Side-chain swaps in a minibinder against a Streptomyces DUF6881 protein

The target, a DUF6881 domain-containing protein from Streptomyces: MTNFAPADSRDRRYWKVSWHHRFVEEPITLYSELGEDGCEVRRVEEFRDGTAGWADGRGHSARTFLAEVPFGDLAEVAAQEEFTPFLIGRREFEAVWERARRGAPRVG

The starting binder, 87 residues long: MENLSQNERYQIKKKQAEEIKEKYENGGLSKKEFFKALIPVETEALEKEIYLELRLMKFVREKVFDDEEDYEEYKKRLREVIKEKRQ

Computed backbone of the complex, before any changes:
Amino acid sequence: MTNFAPADSRDRRYWKVSWHHRFVEEPITLYSELGEDGCEVRRVEEFRDGTAGWADGRGHSARTFLAEVPFGDLAEVAAQEEFTPFLIGRREFEAVWERARRGAPRVG
Amino acid sequence: MENLSQNERYQIKKKQAEEIKEKYENGGLSKKEFFKALIPVETEALEKEIYLELRLMKFVREKVFDDEEDYEEYKKRLREVIKEKRQ
């Protein structure tokens, strides 16, 4: 048996970014699933009122969309005082994803 | 350069996009001129911050374009410009 692992499942990175602000209509926590080229493949946005939005390649909830450009390094985000970024695991991302999908209808 | 907050930078870019949209709606720009004027508003944000761009992208998609087909055409052109800049 050759030593092979599917690149897509093992090369995924998961970001959780807290965004410190007082705006009403912007998310306070942003979760991203990133492919090996830095392209965002899923997103969850959590808002101050406890609601969430989601997006993937097949659809999205209201006002949440995938990035159109690849993400860069987490260190670039960490250098900005208004953001607190974390690398998280697949399990934590999936829980957040499932909760957002149950709570926010698809609109596109 | 002074340290503008992300929101201050966003408000500047948002205002630029609003002015371009108004010119287009008033017949002062062709569709091609509209795209050409709008692209730098987004690409300048990319040079600085992914989350500033994402915030601006949402505004452009939701408030600058009324037609999904026009937005997709714009995004195709935007992606071409971004690819050129990453050389």

The site combined target strand residues, including V17, W19, L30 and F83, with loops carrying aromatic side chains (F23, F65, F71) and charged ones (E26, R63, E68, E82). The binder presented mainly helix 3, with further contacts from helices 1, 2 and 4 and a loop.

All structures and outcomes here were computed, so calling a binder better or poorer describes a predicted interface that no experiment has checked. Each variant was compared with the parent sequence, meaning the best design up to that point. Swaps always refer to binder residues.

1. R55F with K58F, both in helix 3, gave a much poorer predicted binder. In the parent, R55 formed a salt bridge with target E26 and lay against W19 and F23, while K58 hydrogen-bonded to the backbone of target R63. Phenylalanine can make neither polar interaction. The variant had no reliable docking, and the two swaps could not be judged separately.

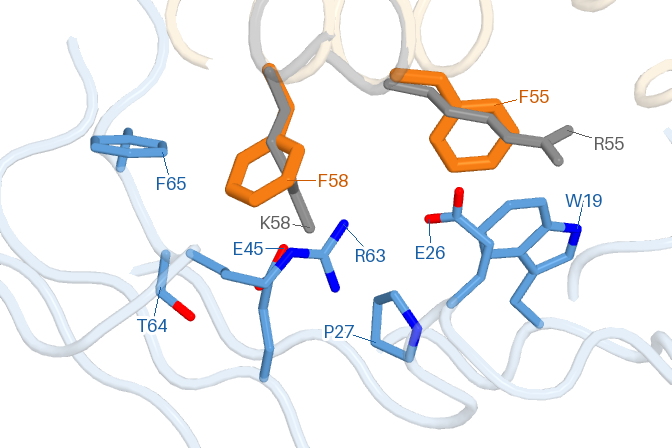
R55F and K58F laid onto the parent's pose near target W19, E26, R63 and F65, with old side chains gray, new ones orange and target residues blue. Throughout, dashed lines are the polar contacts of just the one model drawn; the text follows the consensus of the predictions, so the two can differ.

2. K58W alone left predicted binding about the same, and the parent was retained. The lysine had touched target R63 and F65, at the price of placing two positive charges close together. The tryptophan instead met target H21, R22 and F23 in a different pose. New packing may have offset the lost hydrogen bond.

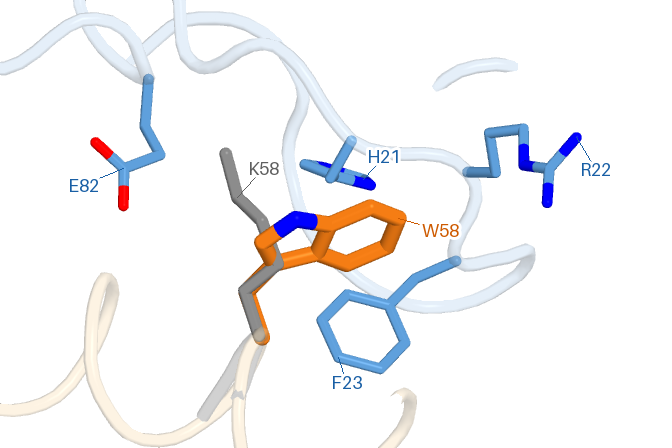
K58W with target H21, R22 and F23, the old binder laid onto the new pose.

3. Combining N7M in helix 1 with R55H made a poorer predicted binder. M7 extended the asparagine's contact with target F23 to W19, H21 and E26, and its backbone hydrogen-bonded to target E82. H55 touched target W19 and P27 but lacked the E26 salt bridge. The added contacts apparently did not cover that loss, although neither swap was tested alone.

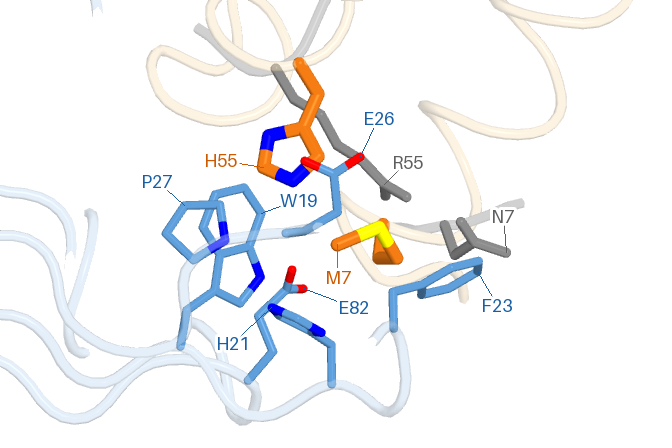
N7M and R55H with target W19, H21, F23, E26 and P27.

4. On its own, R55Y was also a poorer predicted binder. The pose shifted, and the tyrosine lay against target Q80 and E82, away from the arginine's partners W19, F23 and E26. Arginine probably suited this spot because it could pack along aromatic rings and still present a positive charge to E26.

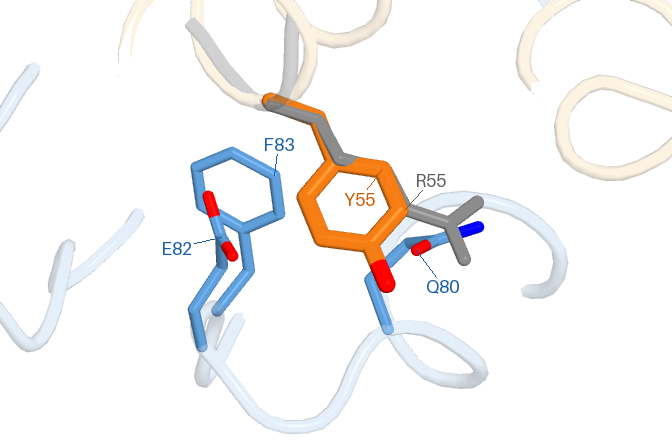
R55Y with target Q80, E82 and F83, the old binder laid onto the new pose.

5. Y51D, in helix 3, produced a much poorer predicted binder. The tyrosine had nestled among target V17, L30, F71, V77 and F83, and without it no dependable pose emerged. Aspartate likely failed to fill this hydrophobic pocket, while bringing a charge that is costly to remove from water.

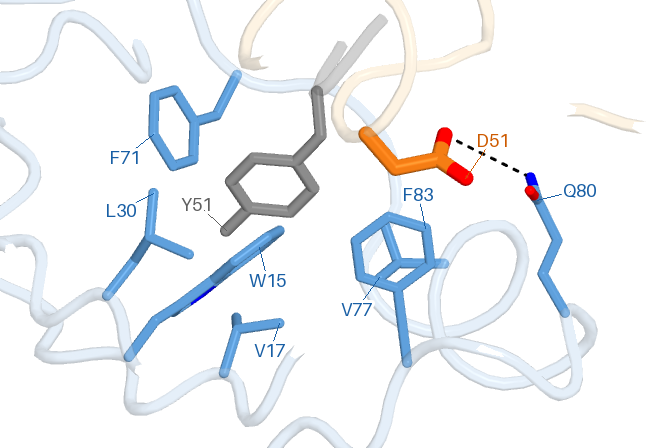
Y51D with target V17, L30, F71, V77 and F83.

6. With K75A in helix 4, the design became a better predicted binder and took over as the parent sequence. Lysine and alanine both touched target E68, and the lysine had formed no salt bridge there. Elsewhere, binder Q6 loosened its contact with target E82. The contacts did not explain the gain, though a small, helix-favoring residue may have fitted more easily.

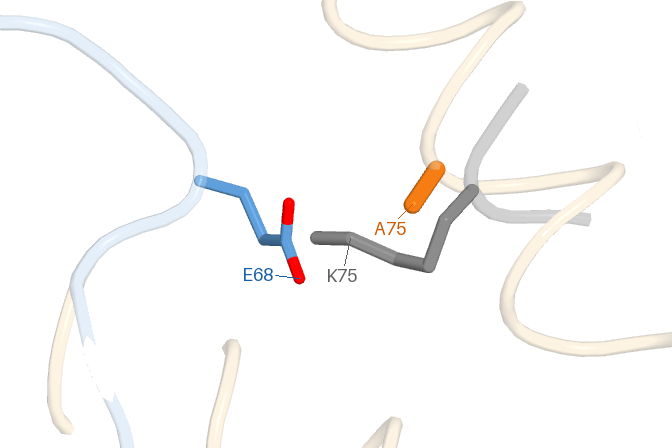
K75A beside target E68.

7. The Y51E variant was a much poorer predicted binder. The tyrosine's packing against target V17, L30, F71, V77 and F83 gave way to an uncertain docking. Glutamate reaches farther than aspartate but carries the same charge, so both results pointed to a pocket that preferred a large, uncharged side chain.

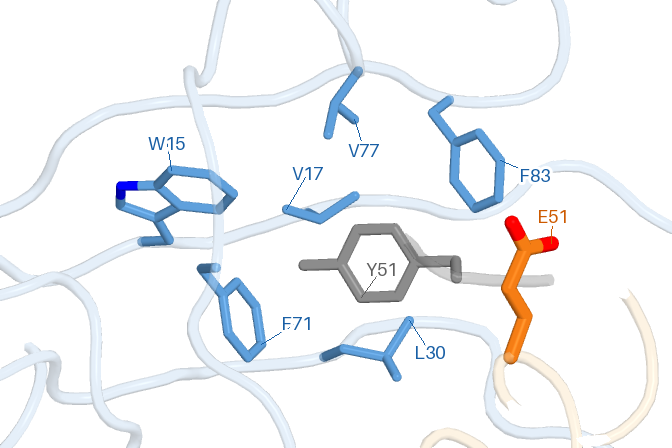
Y51E laid onto the parent's pose among target V17, L30, F71, V77 and F83.

8. Q6Y in helix 1, together with R55N, yielded a poorer predicted binder. Y6 settled against target W19, E82 and F83, which the glutamine had only grazed, and binder S5 and N7 gained hydrogen bonds in a shifted pose. However, N55 kept only target W19, giving up F23 and the E26 salt bridge, and binder Y51 lost target F71. Those central contacts may have mattered more than the gains along helix 1.

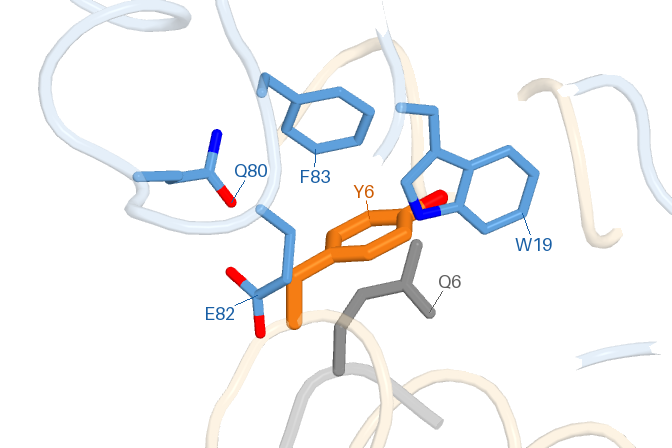
Q6Y with target W19, Q80, E82 and F83.

9. Swapping in E62Y in helix 3 and A75F in helix 4 led to a much poorer predicted binder. E62 had formed a salt bridge with target R63 and rested on F65, while A75 sat against target E68. The variant could not be placed with confidence. The missing charge pair, crowding near E68, or both could have been responsible.

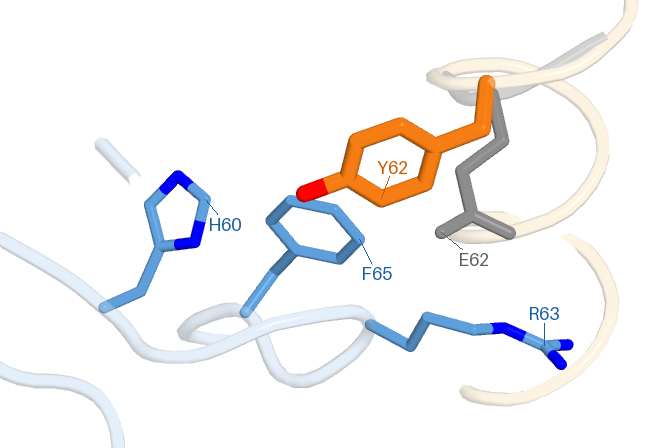
E62Y laid onto the parent's pose near target H60, R63 and F65.

10. K58E plus E62L was a much poorer predicted binder. In this parent, K58 paired with target E45 and hydrogen-bonded to the R63 backbone, while E62 paired with the charge of target R63. The swaps removed both salt bridges, and no convincing pose remained. A glutamate at 58 might have been attracted to target R63, but it could also have been repelled by E45.

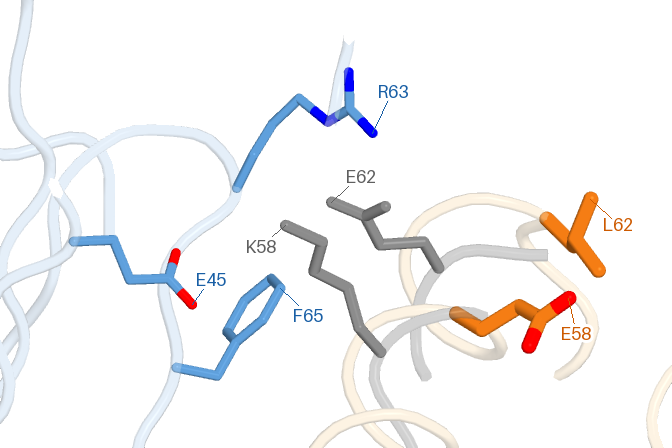
K58E and E62L laid onto the parent's pose near target E45, R63 and F65.

11. A better predicted binder came from N7D with E49A, the latter in the loop before helix 3, and both were carried forward. D7 lay on target F23 as the asparagine had, and A49 only brushed target Q80, like the glutamate before it. Binder Q6 gained contact with target F83. Removing a negative charge near an acidic part of the target may have helped, but the contacts changed little and neither swap could be credited alone.

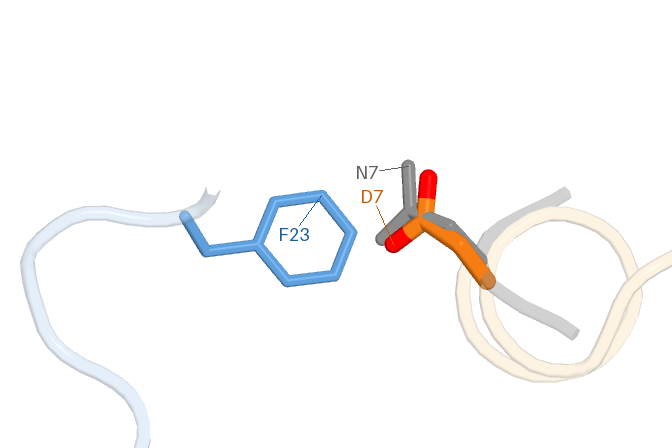
N7D beside target F23.

12. Pairing L54E with K58E, both in helix 3, gave a much poorer predicted binder. L54 had covered target A67 and F71, and K58 had lain against target F65 near R63. No reliable complex was modelled. A plausible cause was placing a charge on the hydrophobic surface under L54, although reversing the charge at 58 could have contributed.

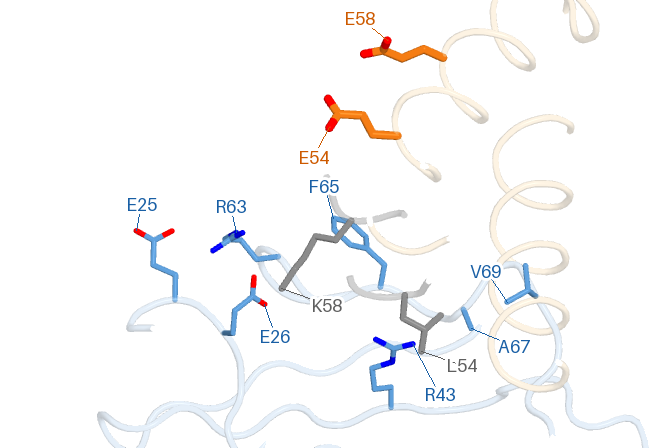
L54E and K58E laid onto the parent's pose near target E26, R43, R63, F65 and A67.

13. A49R turned the design into a much poorer predicted binder. Like alanine, the arginine hardly reached target Q80, but the pose shifted. Binder I50 lost target F71, and binder Y51 lost target V17 while picking up W19 and E82. The long side chain seemed to unsettle the neighboring hydrophobic contacts without gaining a partner of its own.

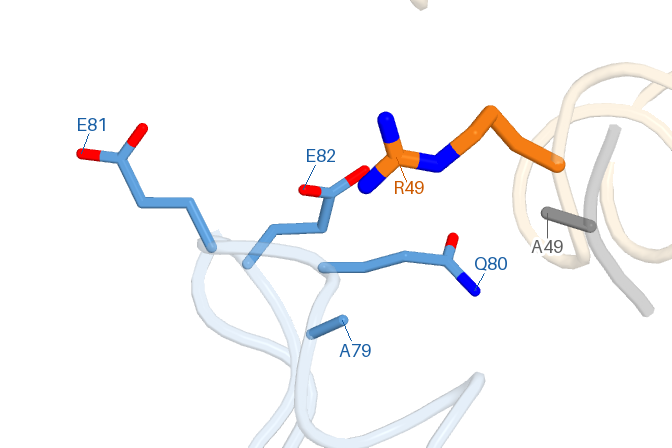
A49R near target A79, Q80, E81 and E82.

14. The design carrying R61Y in helix 3 was a much poorer predicted binder. R61 had rested on target F65, whereas the tyrosine found no consistent partner. As the pose moved, the salt bridge from binder E62 to target R63 broke, and binder L46 and A75 lost target V69 and E68, respectively. The arginine may have helped hold this whole side of the interface in place.

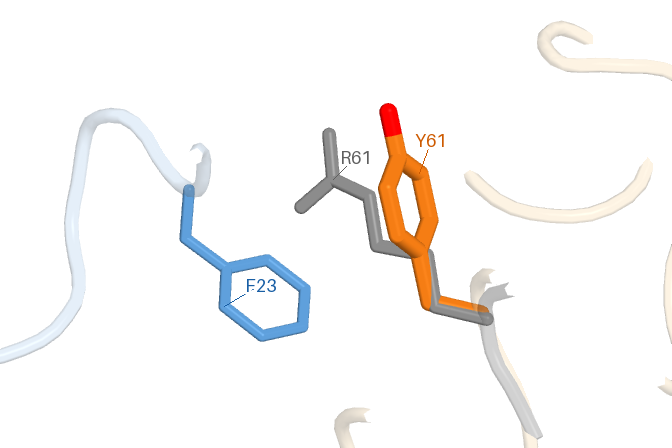
R61Y with target F23, the old binder laid onto the new pose.

15. Q6L made a better predicted binder, which became the parent sequence. The glutamine had touched target E82 and F83, with a backbone hydrogen bond to E82. Leucine packed against target Q80 and E82 without that bond. It may have fitted the nonpolar stems of those side chains better, though the contacts alone did not settle the reason.

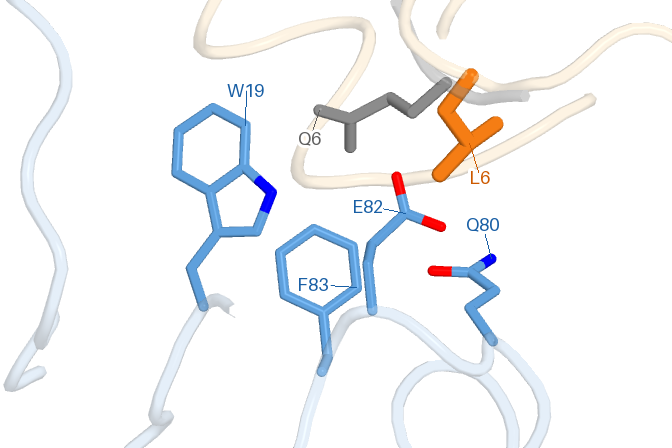
Q6L with target W19, Q80, E82 and F83.

16. A49Q with R79L in helix 4 resulted in a much poorer predicted binder. A49 had made only glancing contact with target Q80, but R79 had both packed against target E68 and formed a salt bridge with it. The variant's docking was uncertain. Losing that bridge was a likely cost, but the longer side chain at 49 was also suspect, given A49R.

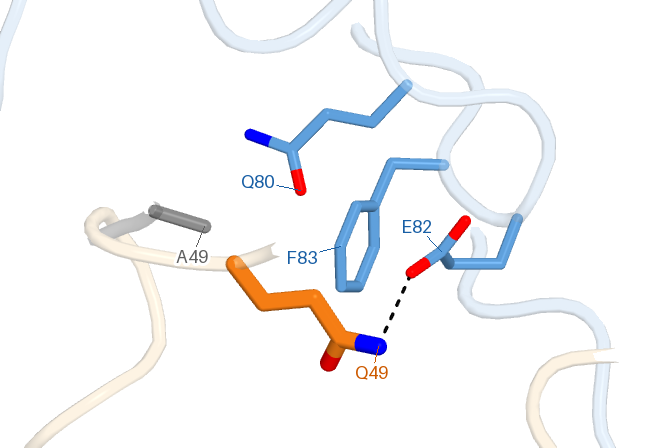
A49Q near target Q80, E82 and F83.

17. Together, I50F and R61M in helix 3 gave a poorer predicted binder. F50 kept the isoleucine's contact with target F71 and added L30 and R43, while M61 left target F65 for F23. The binder had adopted a different pose, so the extra contacts at 50 were not simply additions to the old interface. Either swap could have driven the move.

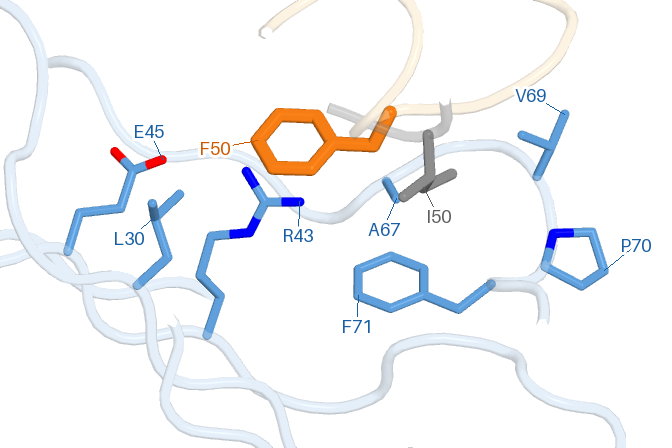
I50F with target L30, R43 and F71.

18. R61L alone was a much poorer predicted binder. The arginine's contact with target F65 was replaced by no trustworthy pose at all. Since tyrosine, methionine and leucine had all appeared here in poorer variants, hydrophobic packing seemed insufficient. Arginine's reach and positive charge may have suited the F65 ring, although no salt bridge was seen to explain the preference.

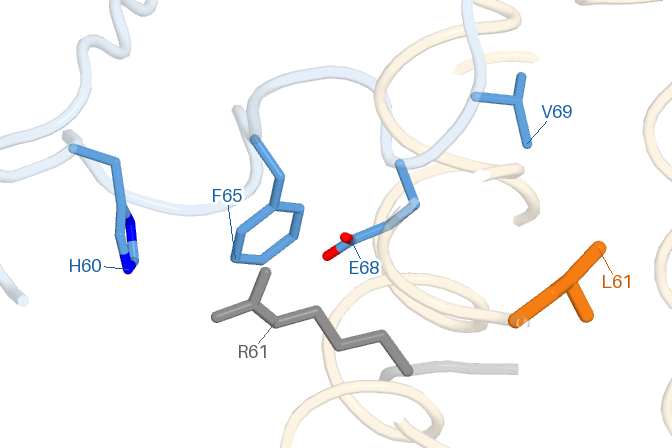
R61L laid onto the parent's pose near target H60, F65, E68 and V69.

The best design overall was variant 15, which carried Q6L, N7D, E49A and K75A. It was a far better predicted binder than the start, with a confidently modelled interface.

Its sequence: MENLSLDERYQIKKKQAEEIKEKYENGGLSKKEFFKALIPVETEALEKAIYLELRLMKFVREKVFDDEEDYEEYAKRLREVIKEKRQ

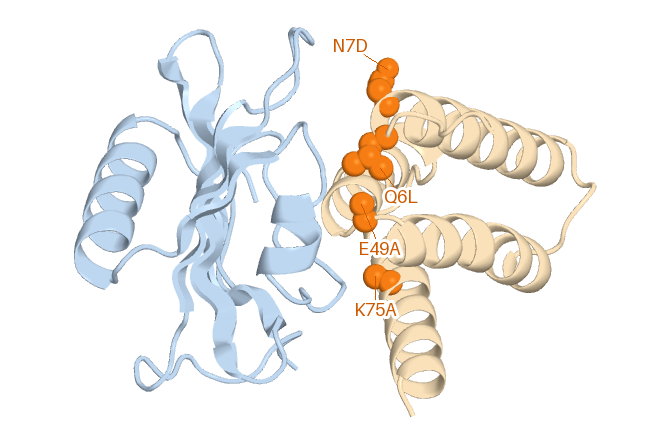
The final complex, with the target pale blue, the binder pale orange and the side chains that differ from the start as orange spheres.

The predictions favored keeping a hydrophobic center on binder helix 3: Y51 in the pocket of target V17, L30, F71, V77 and F83, with I50 and L54 against target F71. Around it they favored R55 pairing with target E26 beside W19 and F23, and R61 on target F65. The salt bridges from binder E62 to target R63 and binder R79 to target E68 also looked worth keeping, though both were only changed in combined swaps. Position 58 tolerated lysine or, in another pose, tryptophan.

The predicted gains came at the edges, from leucine at 6, alanine at 75, and aspartate at 7 together with alanine at 49. The predictions argued against acidic residues in the hydrophobic center, long side chains at 49, and replacing the arginine at 55 or 61, even where a variant picked up new contacts.